# Designing a minibinder for a DUF1888 protein

The target is a DUF1888 domain-containing protein from Pseudoalteromonas.

Target sequence: MSESQTYNFTVNVTLNTENEAVFTYFQDGQQVSGGGTVNERNSLGIYTLDDATVDAGFQFTGAKFANLEGDCEQDFSFKVTNDGQAIEIADTDENSGTACMIFIVECNGTSYESADPQIKNED

Starting binder: NNGPNPPVSEEEQRAQRRLFRFSENYPKGSRTYKRIMRARADFFDAIHDPGKREAALRAMERLVRELEQ

Co-folded model of the target and the binder:
Amino acid sequence: MSESQTYNFTVNVTLNTENEAVFTYFQDGQQVSGGGTVNERNSLGIYTLDDATVDAGFQFTGAKFANLEGDCEQDFSFKVTNDGQAIEIADTDENSGTACMIFIVECNGTSYESADPQIKNED
Amino acid sequence: NNGPNPPVSEEEQRAQRRLFRFSENYPKGSRTYKRIMRARADFFDAIHDPGKREAALRAMERLVRELEQ
């Protein structure tokens, strides 16, 4: 059984002056894109809303996946956990390509979608 | 090629989001859909190269302006 990896991110969501959601990702205290290159099977990404985002009323409601290149969107699935405070992204990495992950959050009855992160699956 | 990907700015997120919204108006096999996704992928591919990344952002913004007309 190949070694699986778990990636942990903290997510901040704010609304800008145009009422667009701005997603900011952190890994090990460092601001990052939230994405990257995956070259092993069956990895897990855990994205957790930070306290400020939860206090503002945001919750994850789901995710969508779309290919940018190739056909790897089918490698991704999601599970919303912790009462909407986290979302788990499973990635089988069975197909090469680049996909975007579009997180969906809700705040005060309105849904917002992320513009990132992007994941490249290599094998 | 091994560090974490650098953060994506609000400006870059806006360009990505606008292109994704336009892509929903086109069939996945269409030329325009493919142009949108290629431009977004080019940005991601360039994320560690500040010069190429800036050029990719400007290319995305040009495509947004083209699609708005």

All structures and binding effects described here are predicted by computation, and none has been measured.

## Helix 2 and the N-terminal loop

Step 1 makes the change R40Q in the binder's helix 2, where the arginine rests against target L68. With R40Q in place, the target is predicted to be engaged better than by the starting binder. Q40 keeps the contact with L68, and binder A41 now meets that leucine too. A shorter, uncharged side chain may let the helix settle against this nonpolar spot. The variant becomes the parent sequence, the best design so far, on which further changes are made.

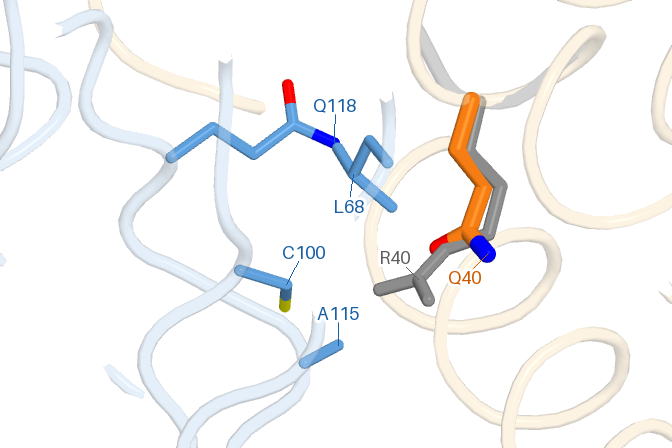
R40Q near target L68, C100, A115 and Q118, with the old side chain gray, the new one orange and target residues blue. Only one of the repeated predictions is pictured each time, with dashes for its possible hydrogen bonds; a bond that most other predictions lack is treated as absent in the text.

Step 2 tries N5L in the N-terminal loop, where the asparagine's backbone hydrogen-bonds to the backbone of target S33. In the model, this change disfavors binding. L5 retains the hydrogen bond and also lies against target G35 and G36, so its contacts do not explain the decline. The parent sequence stands.

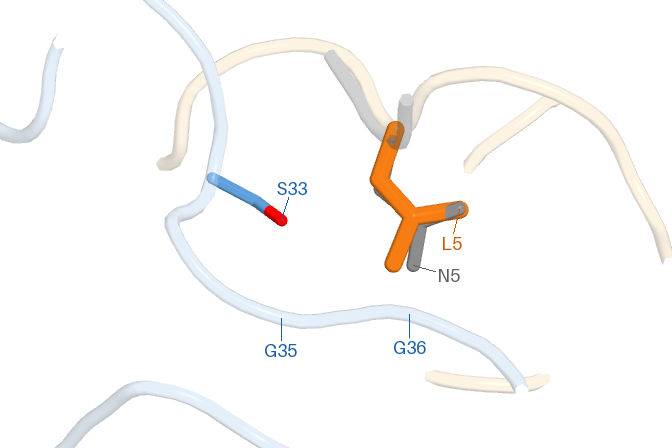
N5L beside target S33, G35 and G36.

Step 3 combines N5L+A41K. In the parent sequence, N5 pairs with the backbone of target S33 and A41 touches target L68. The predicted effect on binding is a reduction, and the pair is dropped. L5 again reaches target G35 and G36, while K41 contacts target L68 and T98 and forms a salt bridge with E69. Binder F44 loses touch with target G36. Since N5L is unfavorable alone, the decline cannot be assigned to the lysine.

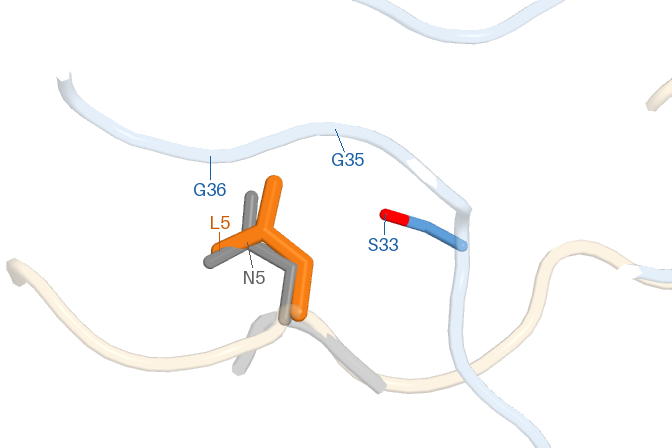
The N5L change of N5L+A41K, with target S33, G35 and G36.

Step 4 tests N5L+Q16K. N5 has its backbone bond to target S33, and Q16, in helix 1, only grazes target A115, D116 and Q118. With the parent sequence as the baseline, the pair raises predicted affinity, and both changes are carried forward. L5 sits as it does in step 2. K16 lies against target A115 and Q118, hydrogen-bonds to Q118 and forms a salt bridge with D116, while binder R17 gains a salt bridge with target E20. Only Q16K separates this variant from step 2, so the gain probably comes from placing a long, positive side chain beside the target's aspartate.

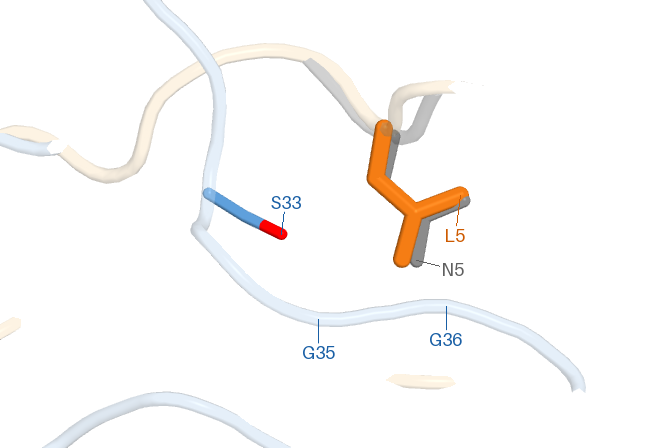
The N5L change of N5L+Q16K, with target S33, G35 and G36.

Step 5 applies A41K to the new parent sequence, in which the alanine just brushes target L68 and E69. Predicted recognition of the target is better in this variant, and the change is kept. K41 extends along target L68, E69 and T98, forming a salt bridge with E69, and binder D45 no longer sits close to that like charge. The lysine plausibly adds packing while easing repulsion. Step 3 shows that its presence does not guarantee a gain when other positions differ.

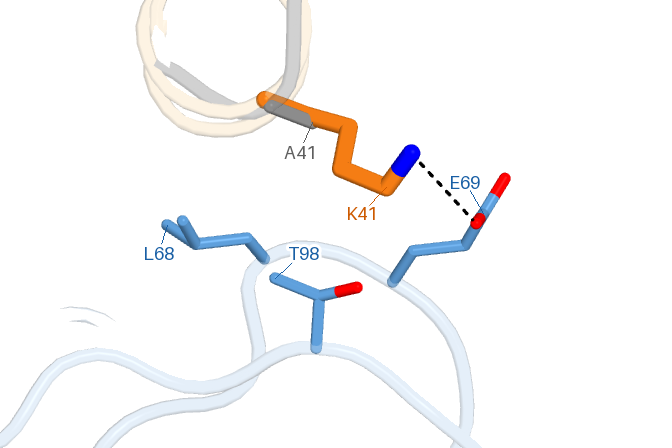
A41K beside target L68, E69 and T98.

Step 6 makes P7A, replacing a loop proline that leans on target Q31 and V32. Modelled binding is preserved. A7 touches the same residues, suggesting that the rigid ring is dispensable here. The parent sequence keeps P7.

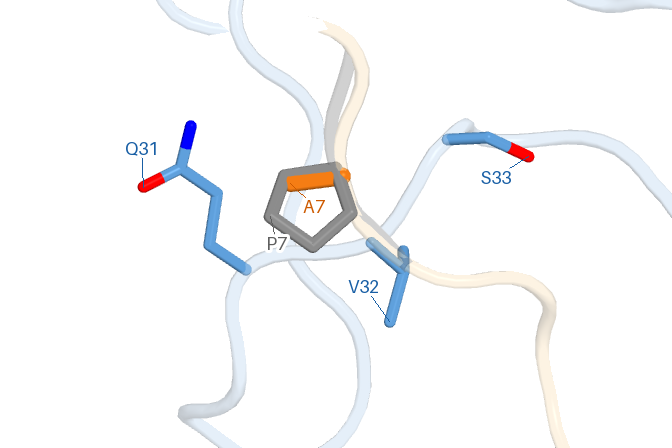
P7A beside target Q31, V32 and S33.

## The helical face and its flanking loops

Step 7 introduces E10W+F20G in helix 1. E10 hydrogen-bonds to target N16 and touches V22, while F20 nestles among target K64, A66, C100 and I102. With both changes in place, the target is predicted to be engaged far worse than by the parent sequence, and neither is kept. W10 meets target E20 and V22 without the hydrogen bond, and G20 makes no lasting contact. Glycine probably leaves a largely nonpolar patch uncovered and weakens the helix, but the share of each change is unknown.

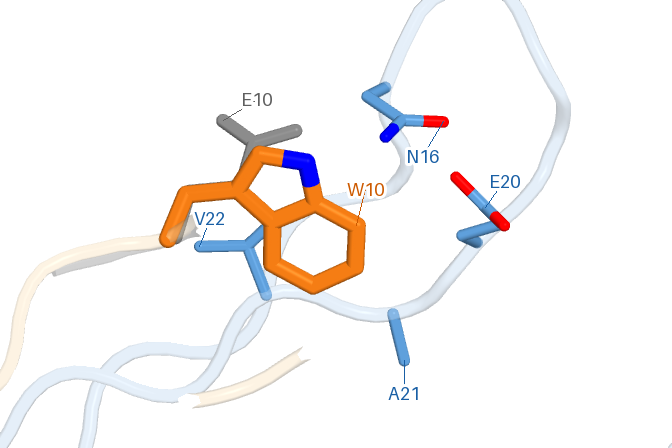
The E10W change of E10W+F20G, with target N16, E20, A21 and V22.

Step 8 tries R14A, at an arginine that forms a salt bridge with target E20. This change is computed to disfavor binding and is set aside. A14 has no stable contact with the target, and binder R18 also loses its salt bridge to E20. Alanine may simply be too small to hold this part of the helix against the target.

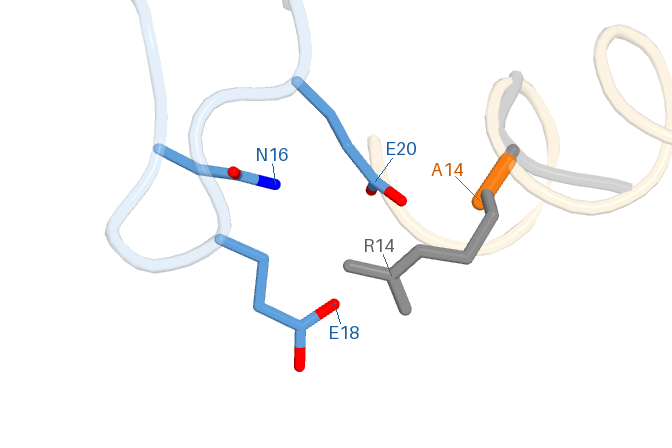
R14A near target N16, E18 and E20.

Step 9 makes M37Y in helix 2, where methionine lies against target L68. Judged against the parent sequence, the predicted effect on binding is a large reduction, so M37 stays. Y37 touches target A66 and N67 as well as L68, but binder K16 loses its salt bridge to target D116 and its hydrogen bond to Q118. The stiff, bulky ring may shift the binder, gaining local contact at the expense of interactions elsewhere.

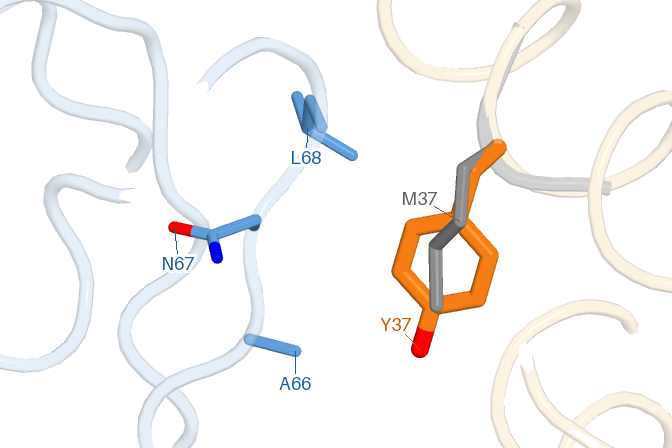
M37Y beside target A66, N67 and L68.

Step 10 places N1R at the binder's N terminus, which has no persistent contact with the target. The change keeps expected affinity at about baseline and is not adopted. R1 only skims target Y7, N39 and E40, probably because a mobile chain end holds it too loosely to contribute.

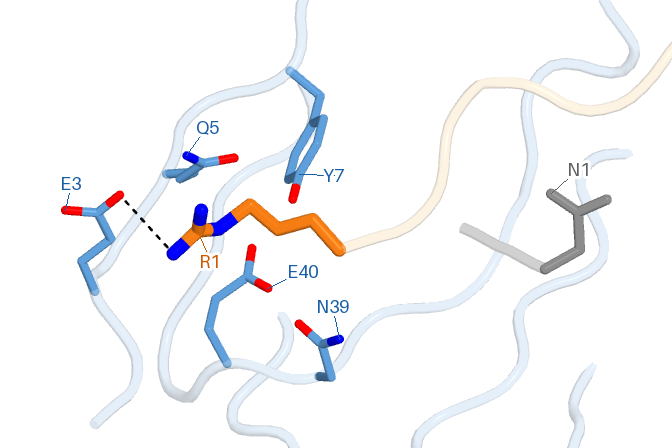
N1R near target Y7, N39 and E40, with the old binder laid onto the new pose.

Step 11 combines E10P+K28E. E10 contacts target N16 and V22, and K28, in the loop between the helices, forms a salt bridge with target E73. Predicted recognition is much poorer in this variant, which is discarded. P10 still touches V22 but lacks the hydrogen bond to N16, and E28 brings a negative charge close to E73. Binder K16 also loses its salt bridge. Charge repulsion and proline's constraint on the helix are both plausible causes, and this step cannot separate them.

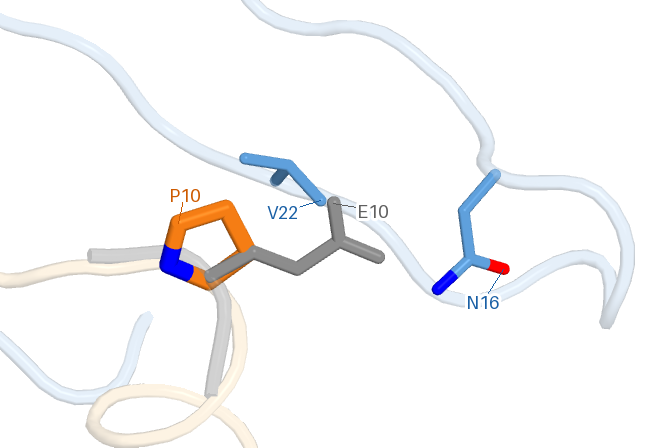
The E10P change of E10P+K28E, with target N16 and V22.

## Helix 1 and its neighbors in helix 2

Step 12 tests R14L, replacing the arginine paired with target E20. Binding under R14L is predicted to be preserved, and the parent sequence is unchanged. L14 rests against E20 without a salt bridge, and binder R17 trades its own bridge to E20 for a hydrogen bond to the backbone of target E113. Read alongside R14A, this suggests that reaching the target matters more than charge at position 14.

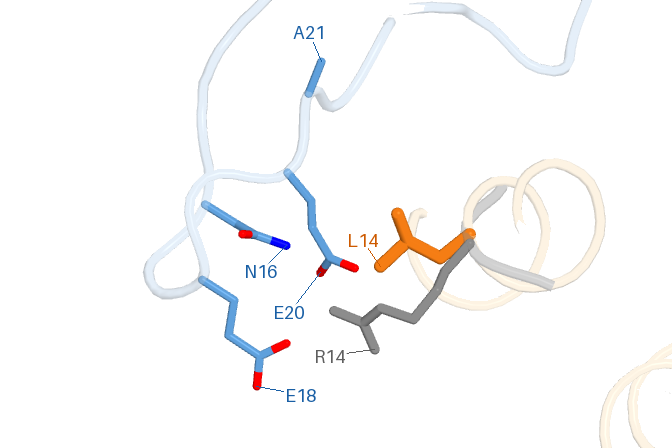
R14L near target N16, E18, E20 and A21.

Step 13 makes F20Y, adding a hydroxyl to the ring that sits among target K64, A66, C100 and I102. With tyrosine in place, the target is engaged about as well in the model as by the parent sequence, which retains F20. Y20 keeps the contacts with K64 and I102 but not the others. Either aromatic ring seems to cover enough of the patch.

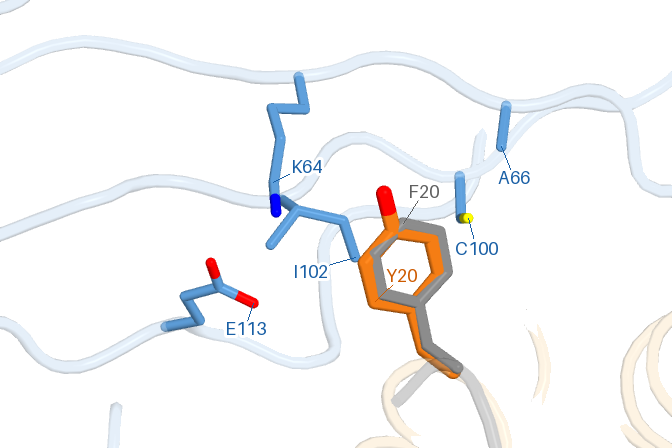
F20Y among target K64, A66, C100, I102 and E113.

Step 14 tries E24D. The glutamate forms a salt bridge with target K64 and lies near the like charge of target E113. This change strongly disfavors predicted binding and is not kept. D24 has no settled target contact, and binder K16 loses its salt bridge to target D116. Aspartate holds its charge closer to the backbone and suits helices less well, so it may disturb how helix 1 sits. The lost K64 contact need not be the cause.

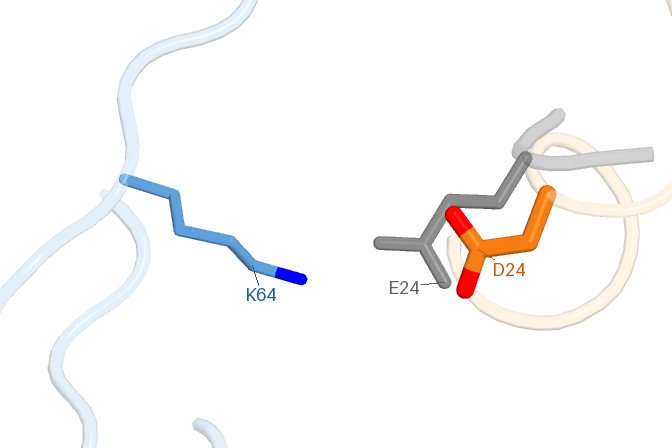
E24D near target K64.

Step 15 introduces E10D+Y33E. E10 hydrogen-bonds to target N16 and touches V22, while Y33, in helix 2, makes only glancing contact with target A66. The computed effect on binding is a large reduction, and the pair is dropped. D10 keeps V22 but loses the hydrogen bond, and E33 holds no regular contact with the target. The shorter acid may fall short of N16, or the tyrosine may support the binder's own fold, but neither change is isolated.

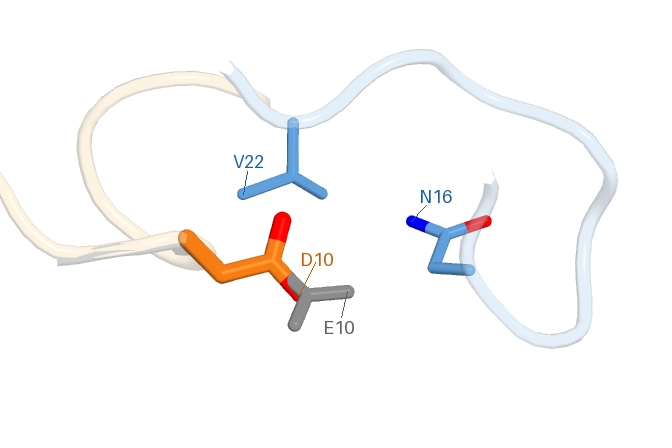
The E10D change of E10D+Y33E, with target N16 and V22.

Step 16 makes K16Y, at the lysine that touches target A115, pairs with D116 and hydrogen-bonds to Q118. Relative to the parent sequence, the change lowers predicted affinity sharply, so K16 remains. The variant cannot be placed reliably on the target, leaving its contacts unknown. A bulky, neutral ring presumably cannot stand in for a flexible cation beside D116.

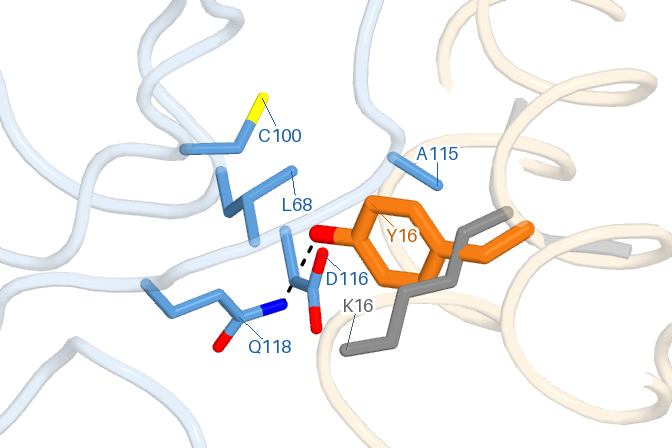
K16Y with target L68, C100, A115, D116 and Q118.

Step 17 tests E24Q, at the glutamate that pairs with target K64 near target E113. Predicted recognition of the target is intact, and the parent sequence stays as it is. Q24, like D24, makes no consistent target contact. The salt bridge therefore appears dispensable, perhaps because removing the charge also removes repulsion from E113. Glutamine's length and compatibility with a helix may be what distinguish it from aspartate.

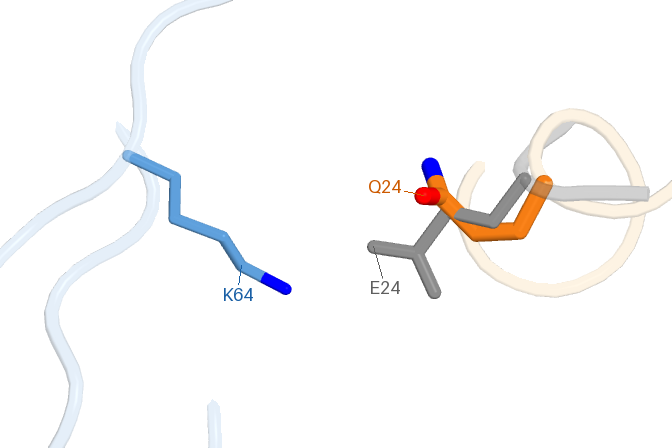
E24Q near target K64.

Step 18 combines F20V+F44M. F20 covers target K64, A66, C100 and I102, and F44, in helix 2, lies against target T98, Q118 and K120. Modelled binding is severely impaired, and neither change is kept. V20 reaches only I102 and M44 only Q118, while binder L5 and V8 also lose some contact. The smaller side chains probably cover too little surface, although their separate effects are unknown.

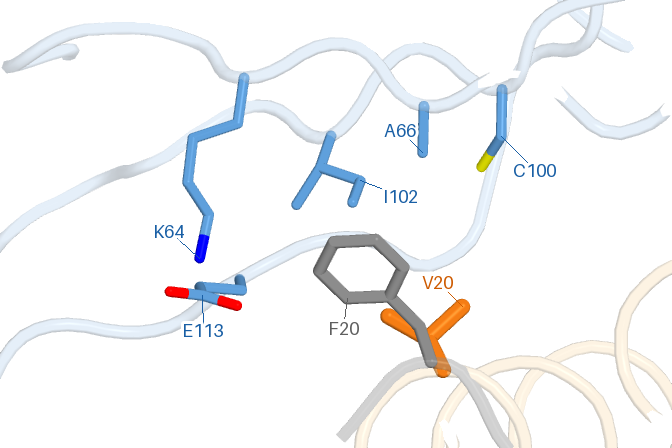
The F20V change of F20V+F44M, with target K64, A66, C100, I102 and E113.

## The whole interface

The best design carries N5L+Q16K+R40Q+A41K. It is predicted to bind far better than the starting binder, and its interface is modelled with confidence.

Final binder: NNGPLPPVSEEEQRAKRRLFRFSENYPKGSRTYKRIMRAQKDFFDAIHDPGKREAALRAMERLVRELEQ

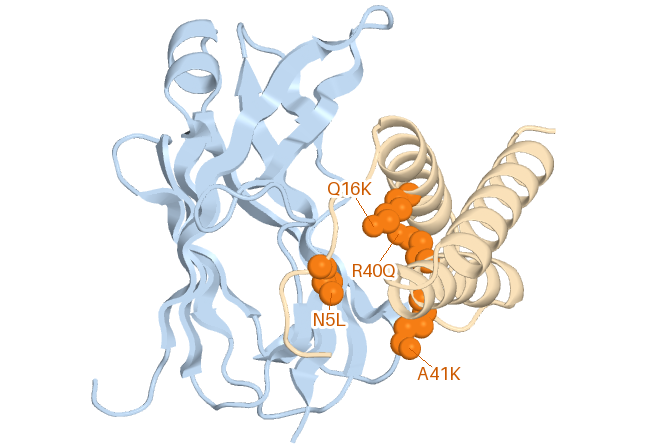
The final complex, with the target pale blue, the binder pale orange and side chains that differ from the start as orange spheres.

The predictions favor a binder that meets this target's acidic residues with long, positive side chains. The clearest cases are K16 against target D116 and K41 against target E69. Binder K28 pairs with target E73, and R14, R17 and R18 gather around target E20, although leucine serves about as well at position 14.

For packing, the predictions favor an aromatic ring at binder position 20 over target K64 and I102, with flexible M37 and neutral Q40 against target L68. The best design also keeps F44 against target T98, Q118 and K120, and the hydrogen bond from E10 to target N16, though both positions are changed only in pairs. Binder position 24 accepts glutamate or glutamine, and positions 1 and 7 tolerate the changes tried. Position 5 bonds to target S33 through its backbone, and its leucine shows no benefit alone.

The predictions argue against alanine at binder position 14, tyrosine at 16 or 37, and aspartate at 24. With less certainty, because the evidence comes from paired changes, they also discourage shrinking F20 or F44, replacing E10, and placing an acid at 28 or 33.